# Substitutions in a minibinder against a PqqD family peptide chaperone

The target is the HPr-rel-A system PqqD family peptide chaperone from Alphaproteobacteria.

Target sequence: MTQKIRRNDDVFTAPVDGTILLLNAETGSYHGLSPVASRIWELLADPTDETALVSQLLAEFAVTPEQCAREVTDFLAALRARGLIDET

Starting binder sequence: SLTKKEEMEIALKNPNIREALKQVYDQFFRPRFEEAKKSGSFLNEPGGLEVNDDQFISLLEKVAKDKKIPEKYRKAAESLIKMLKKHQ

In silico complex, binder last:
């Protein structure tokens, strides 16, 4: 059974010209996402998995599979540590 | 009375607020991601640049005082500052 990941619903987003500023008013935490990180955040709107994320990003961006997988893993770990994604 | 989260949700429906937030992103977050891109990173950051309430208010104050920004967006920044301070 593949574990699915999805962005947390408790954070607001301000889409700004194709990039995202995350607003967690309750915790007082605000951070801007880079353009590529913003695309990942958009893809996390629906349940998915890391393999599907990497595949989609390789189709959209000029990046090696090895770099993409490594950086996606690190980014998801950072989101998880901050409580910004839910897992099932 | 409305919670901070509820007031933020309402504020984000205002296009002038969204434009003020775009100014914050473009002036203070985007340059950091452009610098990270030069180092060869694909995502340019695991987890993004994070600021707390006081730091976010400071960024909004810089927008509110920047005469190169149209008055309606500067006033929107002031309105958001007042809301955030109300809930501190």
């Amino acid at each position: 059974m593949t574990q699915k990941i999805r962005r947390n619903d408790d954070v607001f987003t301000a889409p700004v010209d194709g990039t995202i500023l995350l607003l967690n008013a309750e915790t007082g935490s605000y951070h801007g996402l880079s353009p590529v990180a913003s695309r990942i955040w958009e893809l996390l709107a629906d349940p998915t998995d890391e393999t599907a994320l990497v595949s989609q990003l390789l189709a959209e961006f000029a990046v090696t599979p090895e770099q993409c997988a490594r950086e996606v893993t690190d980014f998801l770990a950072a989101l998880r540590a901050r409580g910004l994604i839910d897992e099932t | 009375s409305l919670t901070k989260k509820e007031e933020m949700e309402i504020a984000l429906k205002n296009p002038n607020i969204r434009e003020a937030l775009k100014q914050v992103y473009d002036q203070f977050f985007r340059p950091r991601f452009e610098e990270a891109k030069k180092s060869g990173s694909f995502l340019n950051e695991p987890g993004g640049l994070e600021v707390n309430d006081d730091q976010f208010i400071s960024l909004l104050e810089k927008v509110a005082k920047d005469k190169k920004i149209p008055e309606k967006y500067r006033k929107a920044a002031e309105s958001l500052i007042k809301m955030l301070k109300k809930h501190q």

Every structure and outcome here is a computed prediction, not a measurement.

## The central helix and its flanking contacts

Step 1 applies F29Q+F42V+E50V to the starting design. Binder F29 rests on target L21, H31 and G32, binder F42 on target V36, F61, V63, Q67 and C68, and binder E50 forms a salt bridge with target R82. The model says these substitutions greatly weaken the interface. Q29 shifts to target Y30 and the G32 backbone, V42 reaches less of its patch, and V50 loses the bridge. Reduced aromatic packing may contribute, but no single substitution can be blamed.

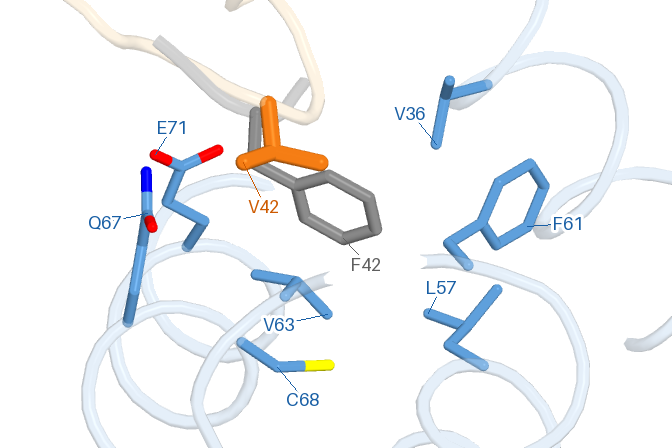
F42V beside target V36, F61, V63, Q67 and E71, with the old side chain gray, the new one orange and target residues blue. These views use one predicted model apiece and draw its polar contacts as dashes; only those that persist from model to model count as bonds in the text.

Step 2 is E9L+R30V+D53W. Binder E9 touches target F12, R30 grazes target T19, and D53 hydrogen-bonds to target Y30 and the G28 backbone. The variant's predicted grip loosens. L9 still meets target F12, V30 has no stable partner, and W53 keeps only the backbone bond. Losing the bond to target Y30 is one possible cost.

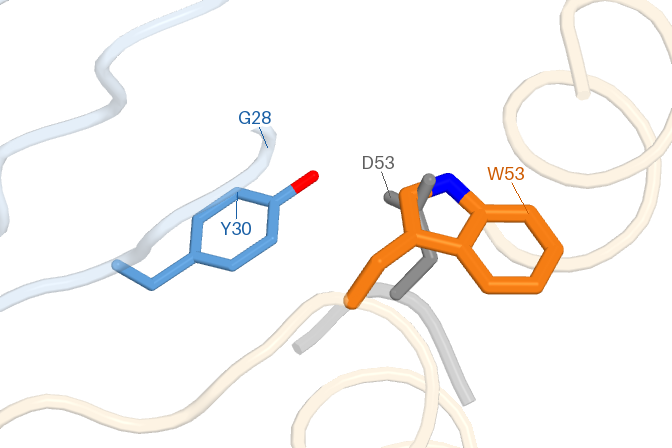
D53W with target G28 and Y30.

Step 3 is L21F+Y25S+N52F. Binder L21 meets target L21, and N52 skims target G28 and Y30. Binder Y25 lies against target V16, T19, G32 and L33, hydrogen-bonding to T19 and the L33 backbone. The prediction for this set: strongly affinity-reducing. F21 adds target A14 and V16, F52 reaches target G32, and S25 retains only target V16 and T19. The binder also shifts position, perhaps because bulk is redistributed across its face.

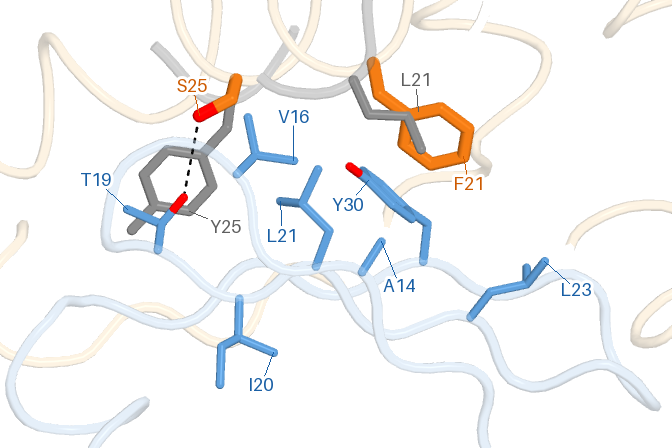
Y25S+L21F near target A14, V16, T19 and L21.

Step 4 is Y25L+E45R+V51Q. Besides the Y25 ring over target V16, T19 and G32, it replaces binder E45, which hydrogen-bonds to target S34, and V51, which leans on target Y30. For this binder, the combination is predicted to hinder binding severely. L25 touches only target T19, R45 turns to a salt bridge with target D74, and Q51 keeps just its backbone bond to target Y30. The new charge pair apparently cannot offset what is lost.

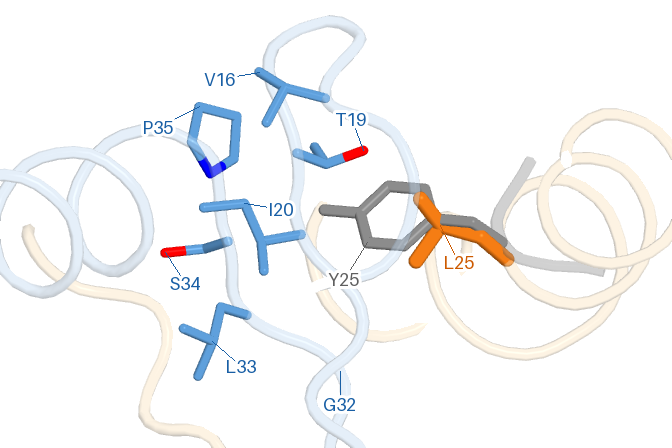
Y25L among target V16, T19, G32 and L33.

Step 5 is E9L+E50I+D53Y, at binder positions facing target F12, R82 and Y30, respectively. Compared with the running best, the variant shows a loss of predicted affinity. L9 stays on target F12, and I50 touches target H31 and R82 without a salt bridge. Like tryptophan, Y53 keeps the backbone bond to target G28 but loses Y30, hinting that large rings fit poorly here, though neither is tested alone.

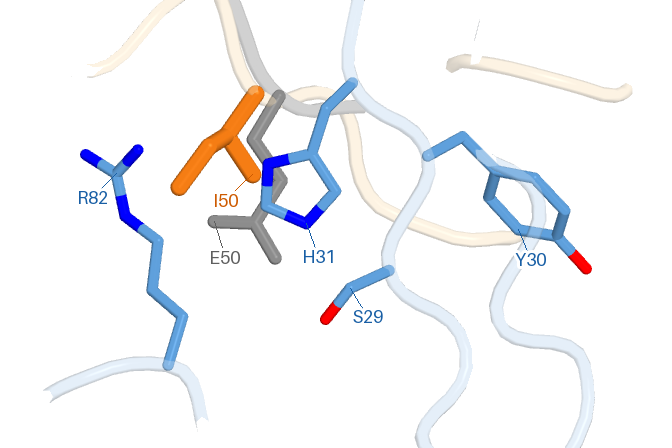
E50I with target S29, H31 and R82.

Step 6, Y25F, removes the hydroxyl that bonds to target T19 and the L33 backbone. In our computational screen, binding is about unchanged, and the starting design remains the running best. F25 loses both hydrogen bonds but still covers target V16, T19 and G32. The ring therefore seems to matter more than its hydroxyl, consistent with the serine and leucine variants.

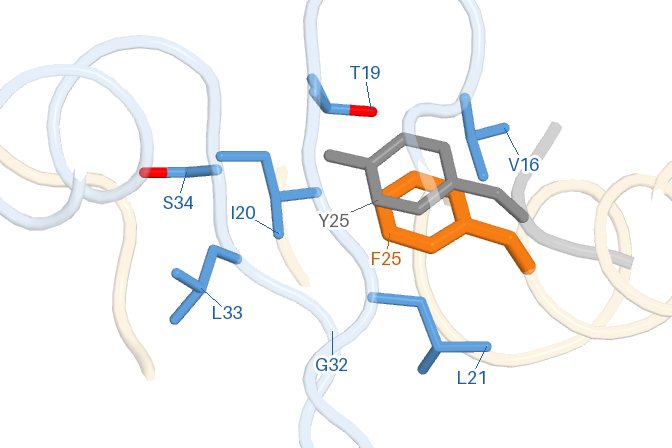
Y25F among target V16, T19, G32 and L33.

Step 7 is F33I, replacing a binder ring that spans target G32, L33 and S34. The model says it strengthens the interface, and F33I enters the running best. I33 touches only target S34, while binder E45 gains target L33 and binder F56 gains target L23. A smaller, branched side chain may let the surrounding interface settle more comfortably.

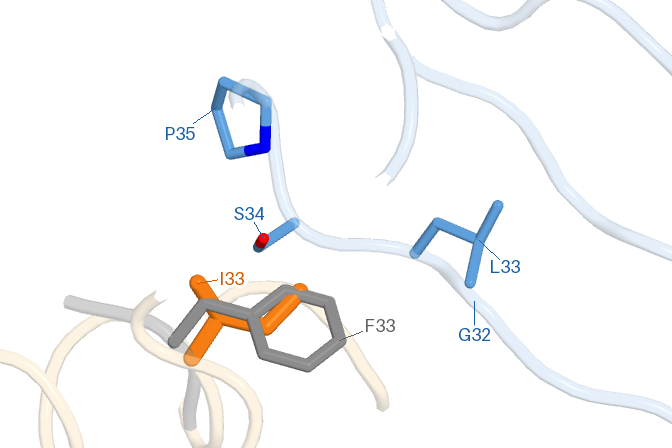
F33I beside target G32, L33, S34 and P35.

## The strand, the loop and the helical face

Step 8 is V51N. Binder V51 both pairs with the backbone of target Y30 and nestles against that residue. The variant's modelled grip loosens. N51 bonds to the backbone of target G28 instead, and binder D53 loses its own bond there. Valine favors extended strands far more than asparagine does, so it probably helps hold the two strands in register.

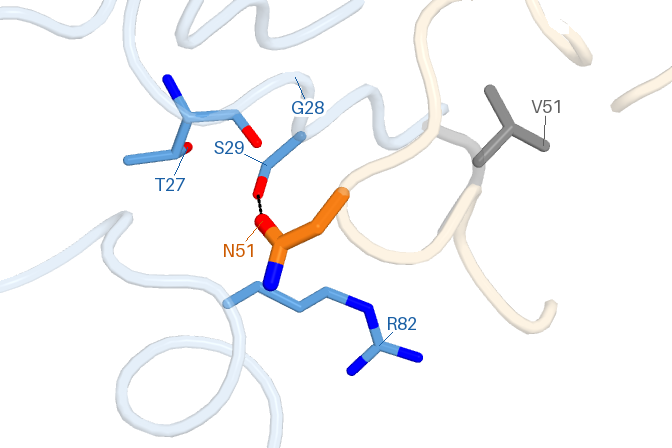
V51N near target T27, G28 and S29, with the old binder laid onto the new pose.

Step 9 is L21M+F42I+F56L. Binder L21 and F56 share target L21 and L23, with F56 also on target Y30, while binder F42 occupies the patch around target V36, L57 and F61. The predicted effect is affinity-reducing. M21 keeps only target L21, L56 only target Y30, and the I42 side chain meets target V63 and E71. All remain hydrophobic, which suggests that shape and reach matter too.

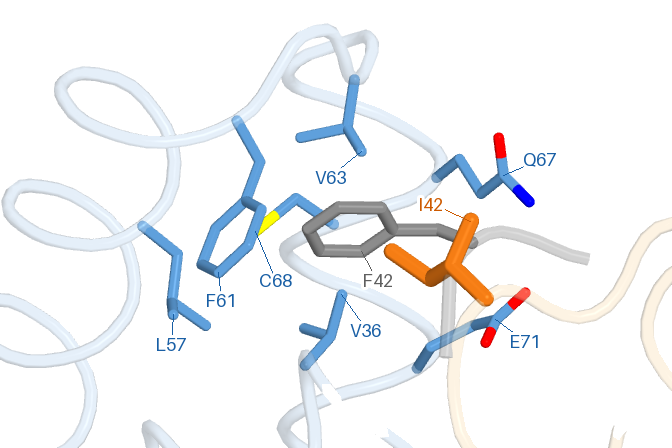
F42I with target V36, L57, F61, V63 and E71.

Step 10, E9K, reverses the charge of a binder residue lying against target F12. For this binder, it is predicted to help binding, and it joins F33I in the running best. K9 touches the same residue, so the contacts do not explain the gain. A positive charge may simply suit this acidic target better.

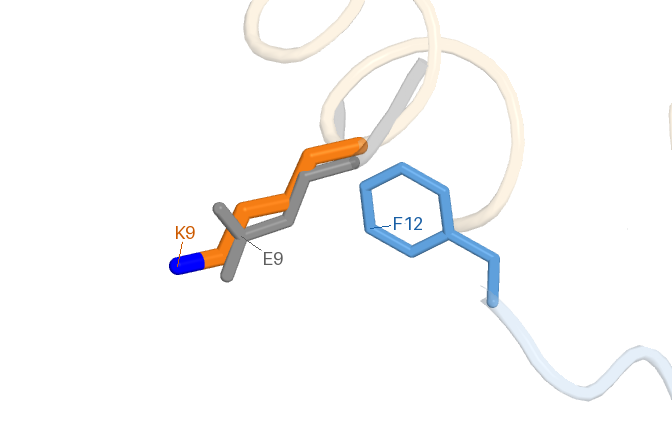
E9K next to target F12.

Step 11, I33F, restores the original ring where binder I33 touches target S34. Relative to the running best, predicted affinity falls. F33 again spans target G32, L33 and S34, but binder L21 loses target L23, K22 its salt bridge to target D17, and Y25 its hydrogen bond to target T19. This supports the idea that the ring fits at its neighbors' expense.

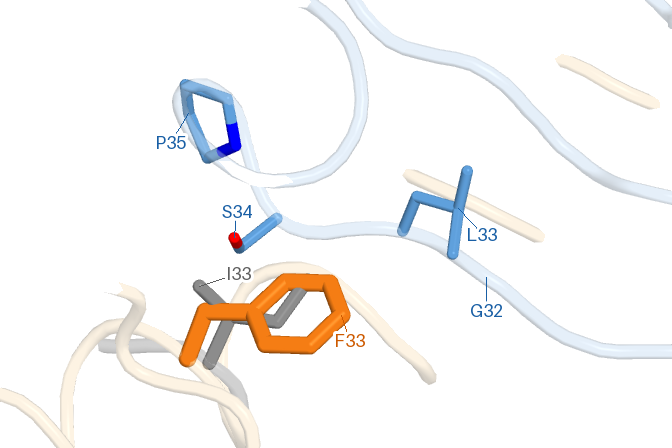
I33F beside target G32, L33, S34 and P35.

## Where the loop meets the strand

Step 12 is F42L+N44Y+H87F. Binder F42 sits in the patch around target F61, N44 brushes target S34, and H87 has no lasting contact. The screen predicts roughly unchanged binding, so the set is not kept. L42 only grazes the patch, Y44 meets target F75 and makes a backbone bond to S34, and F87 stays unengaged. Binder L49 also pairs with the backbone of target G32. These gains may offset the packing lost at position 42.

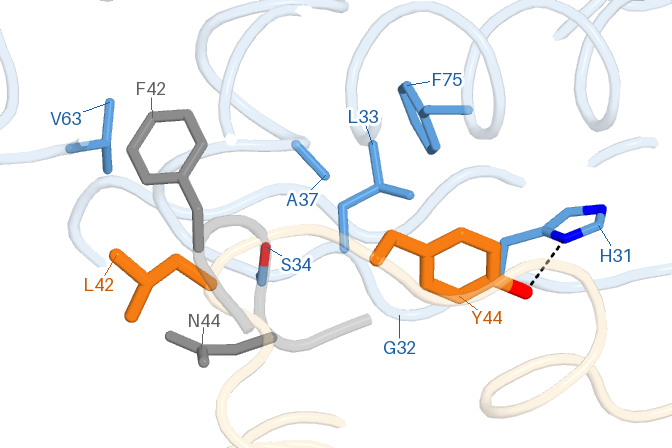
F42L+N44Y near target S34, A37, V63 and F75.

Step 13 is N44Y+G48I+N52D. Binder N44 is only just in reach of target S34, as N52 is of target G28 and Y30, while G48 has no consistent partner. The computed verdict is affinity-enhancing, and all three are carried forward. Y44 lies on target S34 and P35, I48 fits against target H31, L33, F75 and R82, and D52 remains peripheral. Covering a largely hydrophobic site that glycine cannot reach is a plausible reason, although G48I is not isolated.

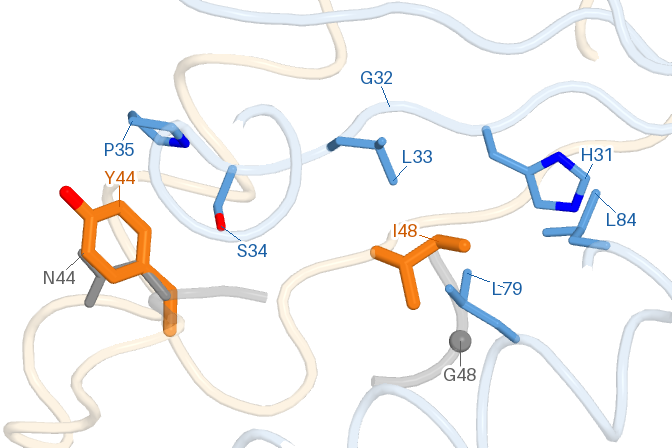
G48I+N44Y with target H31, L33, S34 and P35, the old binder laid onto the new pose.

Step 14 is E50A. Binder E50 touches target S29 and H31 and pairs its charge with target R82. The variant's predicted grip neither tightens nor loosens appreciably, so E50 stays. A50 keeps only target H31. The salt bridge appears dispensable here, perhaps because water competes for both charges, and its loss becomes a less likely explanation for steps 1 and 5.

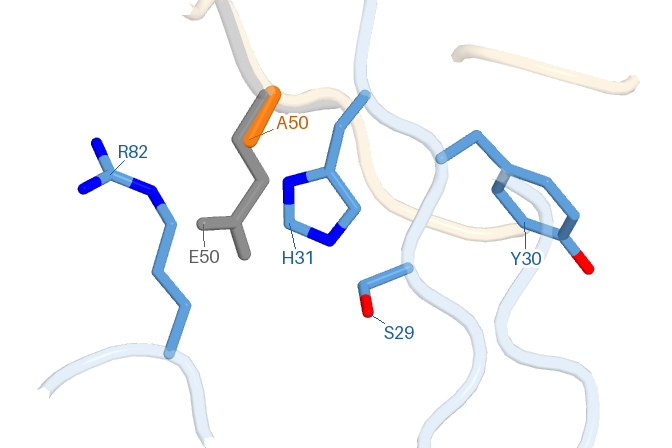
E50A with target S29, H31 and R82.

## Helix and loop side chains around the site

Step 15 is K4E+L21Q+D52L. Binder K4 touches target A25, binder L21 sits on target L21 and L23, and D52 skims target G28 and Y30. The prediction for this set: strongly affinity-reducing. E4 and L52 hold no stable contact, and Q21 loses target L23. A polar amide probably suits this leucine surface poorly, though the charge changes may also contribute.

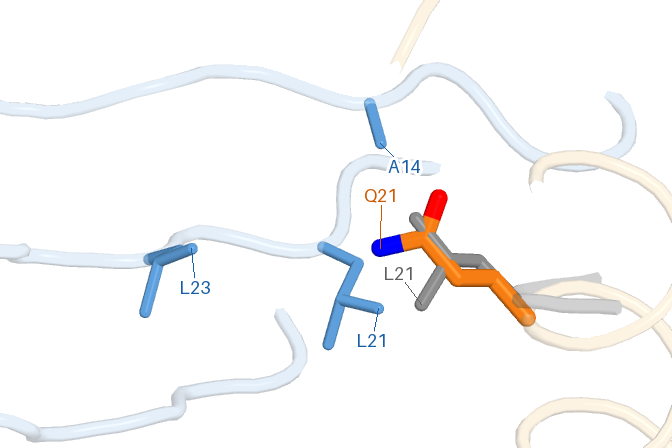
Binder L21Q facing target A14, L21 and L23.

Step 16, Y44F, takes the hydroxyl off the binder ring lying on target S34 and P35. For this binder, the substitution is modelled as essentially binding-neutral, and Y44 is retained. F44 covers the same residues, so whatever this position contributes probably comes from the ring; aromatic faces often sit well against proline.

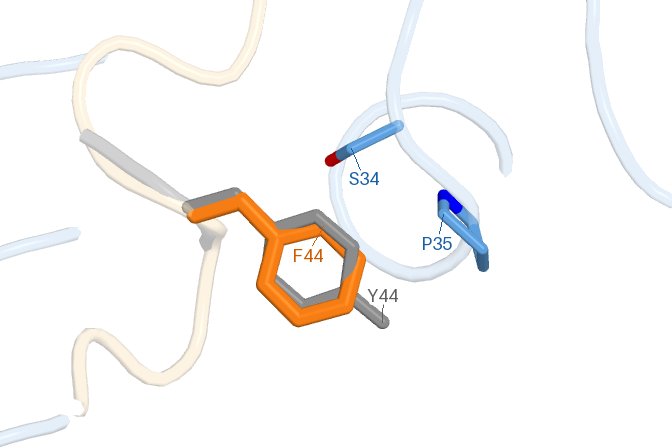
Y44F against target S34 and P35.

Step 17 is K5F+K9R+F42A. Both binder lysines touch target F12, K5 also forms a salt bridge with target D10, and F42 fills the patch around target F61. Against the running best, the variant loses predicted affinity. F5 and R9 preserve the packing, but the bridge disappears, A42 has no steady contact, and neighboring binder G40 and L43 each lose a backbone bond. The loop may be less well anchored, though the lysine substitutions could share the blame.

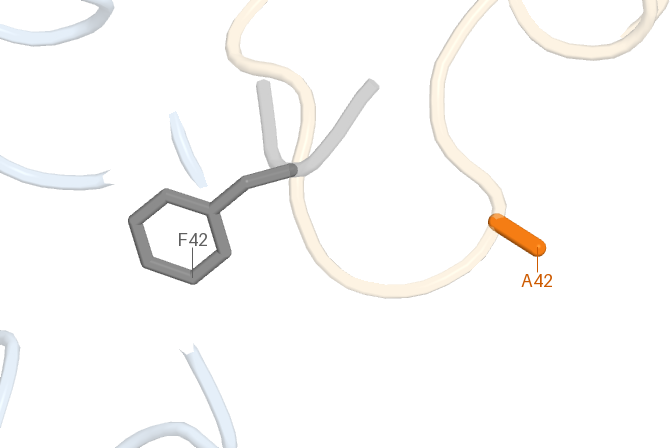
F42A, with the old binder laid onto the new pose and no target residue close enough to draw.

Step 18 is L84M, where binder L84 only brushes target Y30. Our screen predicts about the same binding, so L84 stays. M84 now rests on target Y30 and binder K4 hydrogen-bonds to it, while binder V51 stops packing there. This looks like an exchange of contacts around one ring, with no net benefit.

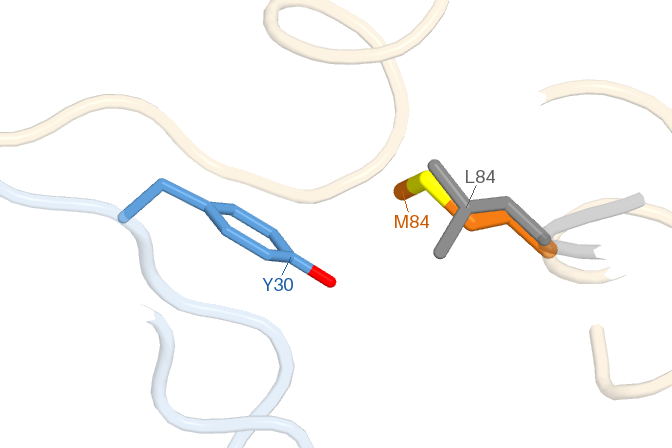
Binder L84M beside target Y30.

## The whole interface

The overall best design carries E9K+F33I+N44Y+G48I+N52D. It is predicted to bind far better than the start, and its interface is modelled with confidence.

Final binder sequence: SLTKKEEMKIALKNPNIREALKQVYDQFFRPRIEEAKKSGSFLYEPGILEVDDDQFISLLEKVAKDKKIPEKYRKAAESLIKMLKKHQ

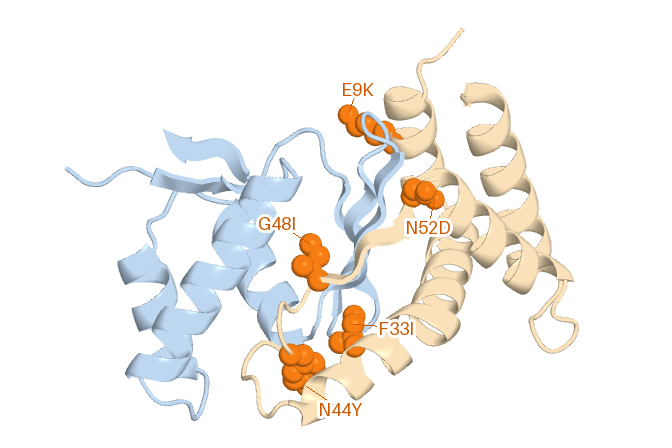
The final complex, with the target pale blue, the binder pale orange and side chains that differ from the start as orange spheres.

The predictions favor well-fitted hydrophobic side chains around a short binder strand, whose L49 and V51 pair with the backbone of target G32 and Y30. Valine suits position 51, and binder D53 extends the pairing to target G28 while bonding to Y30. Binder M8, L12, L21, F29 and F56 together cover target F12, L21 and L23. Single substitutions support isoleucine over phenylalanine at binder position 33, lysine over glutamate at 9, and either tyrosine or phenylalanine at 25 and 44.

In the binder loop, F42 and L43 supply hydrophobic bulk against the target's helices. Variants with smaller residues at 42 fare worse, except for one with leucine that gains contacts nearby. Binder I48 adds packing on target L33 and F75, though its support comes only from a combined step.

The hydroxyls at binder positions 25 and 44 and the salt bridge at 50 each look optional. The predictions argue against asparagine at 51 and, less certainly because other substitutions come with them, against removing the ring at 25, 29 or 56, placing glutamine at 21 or 51, or putting a large aromatic at 53.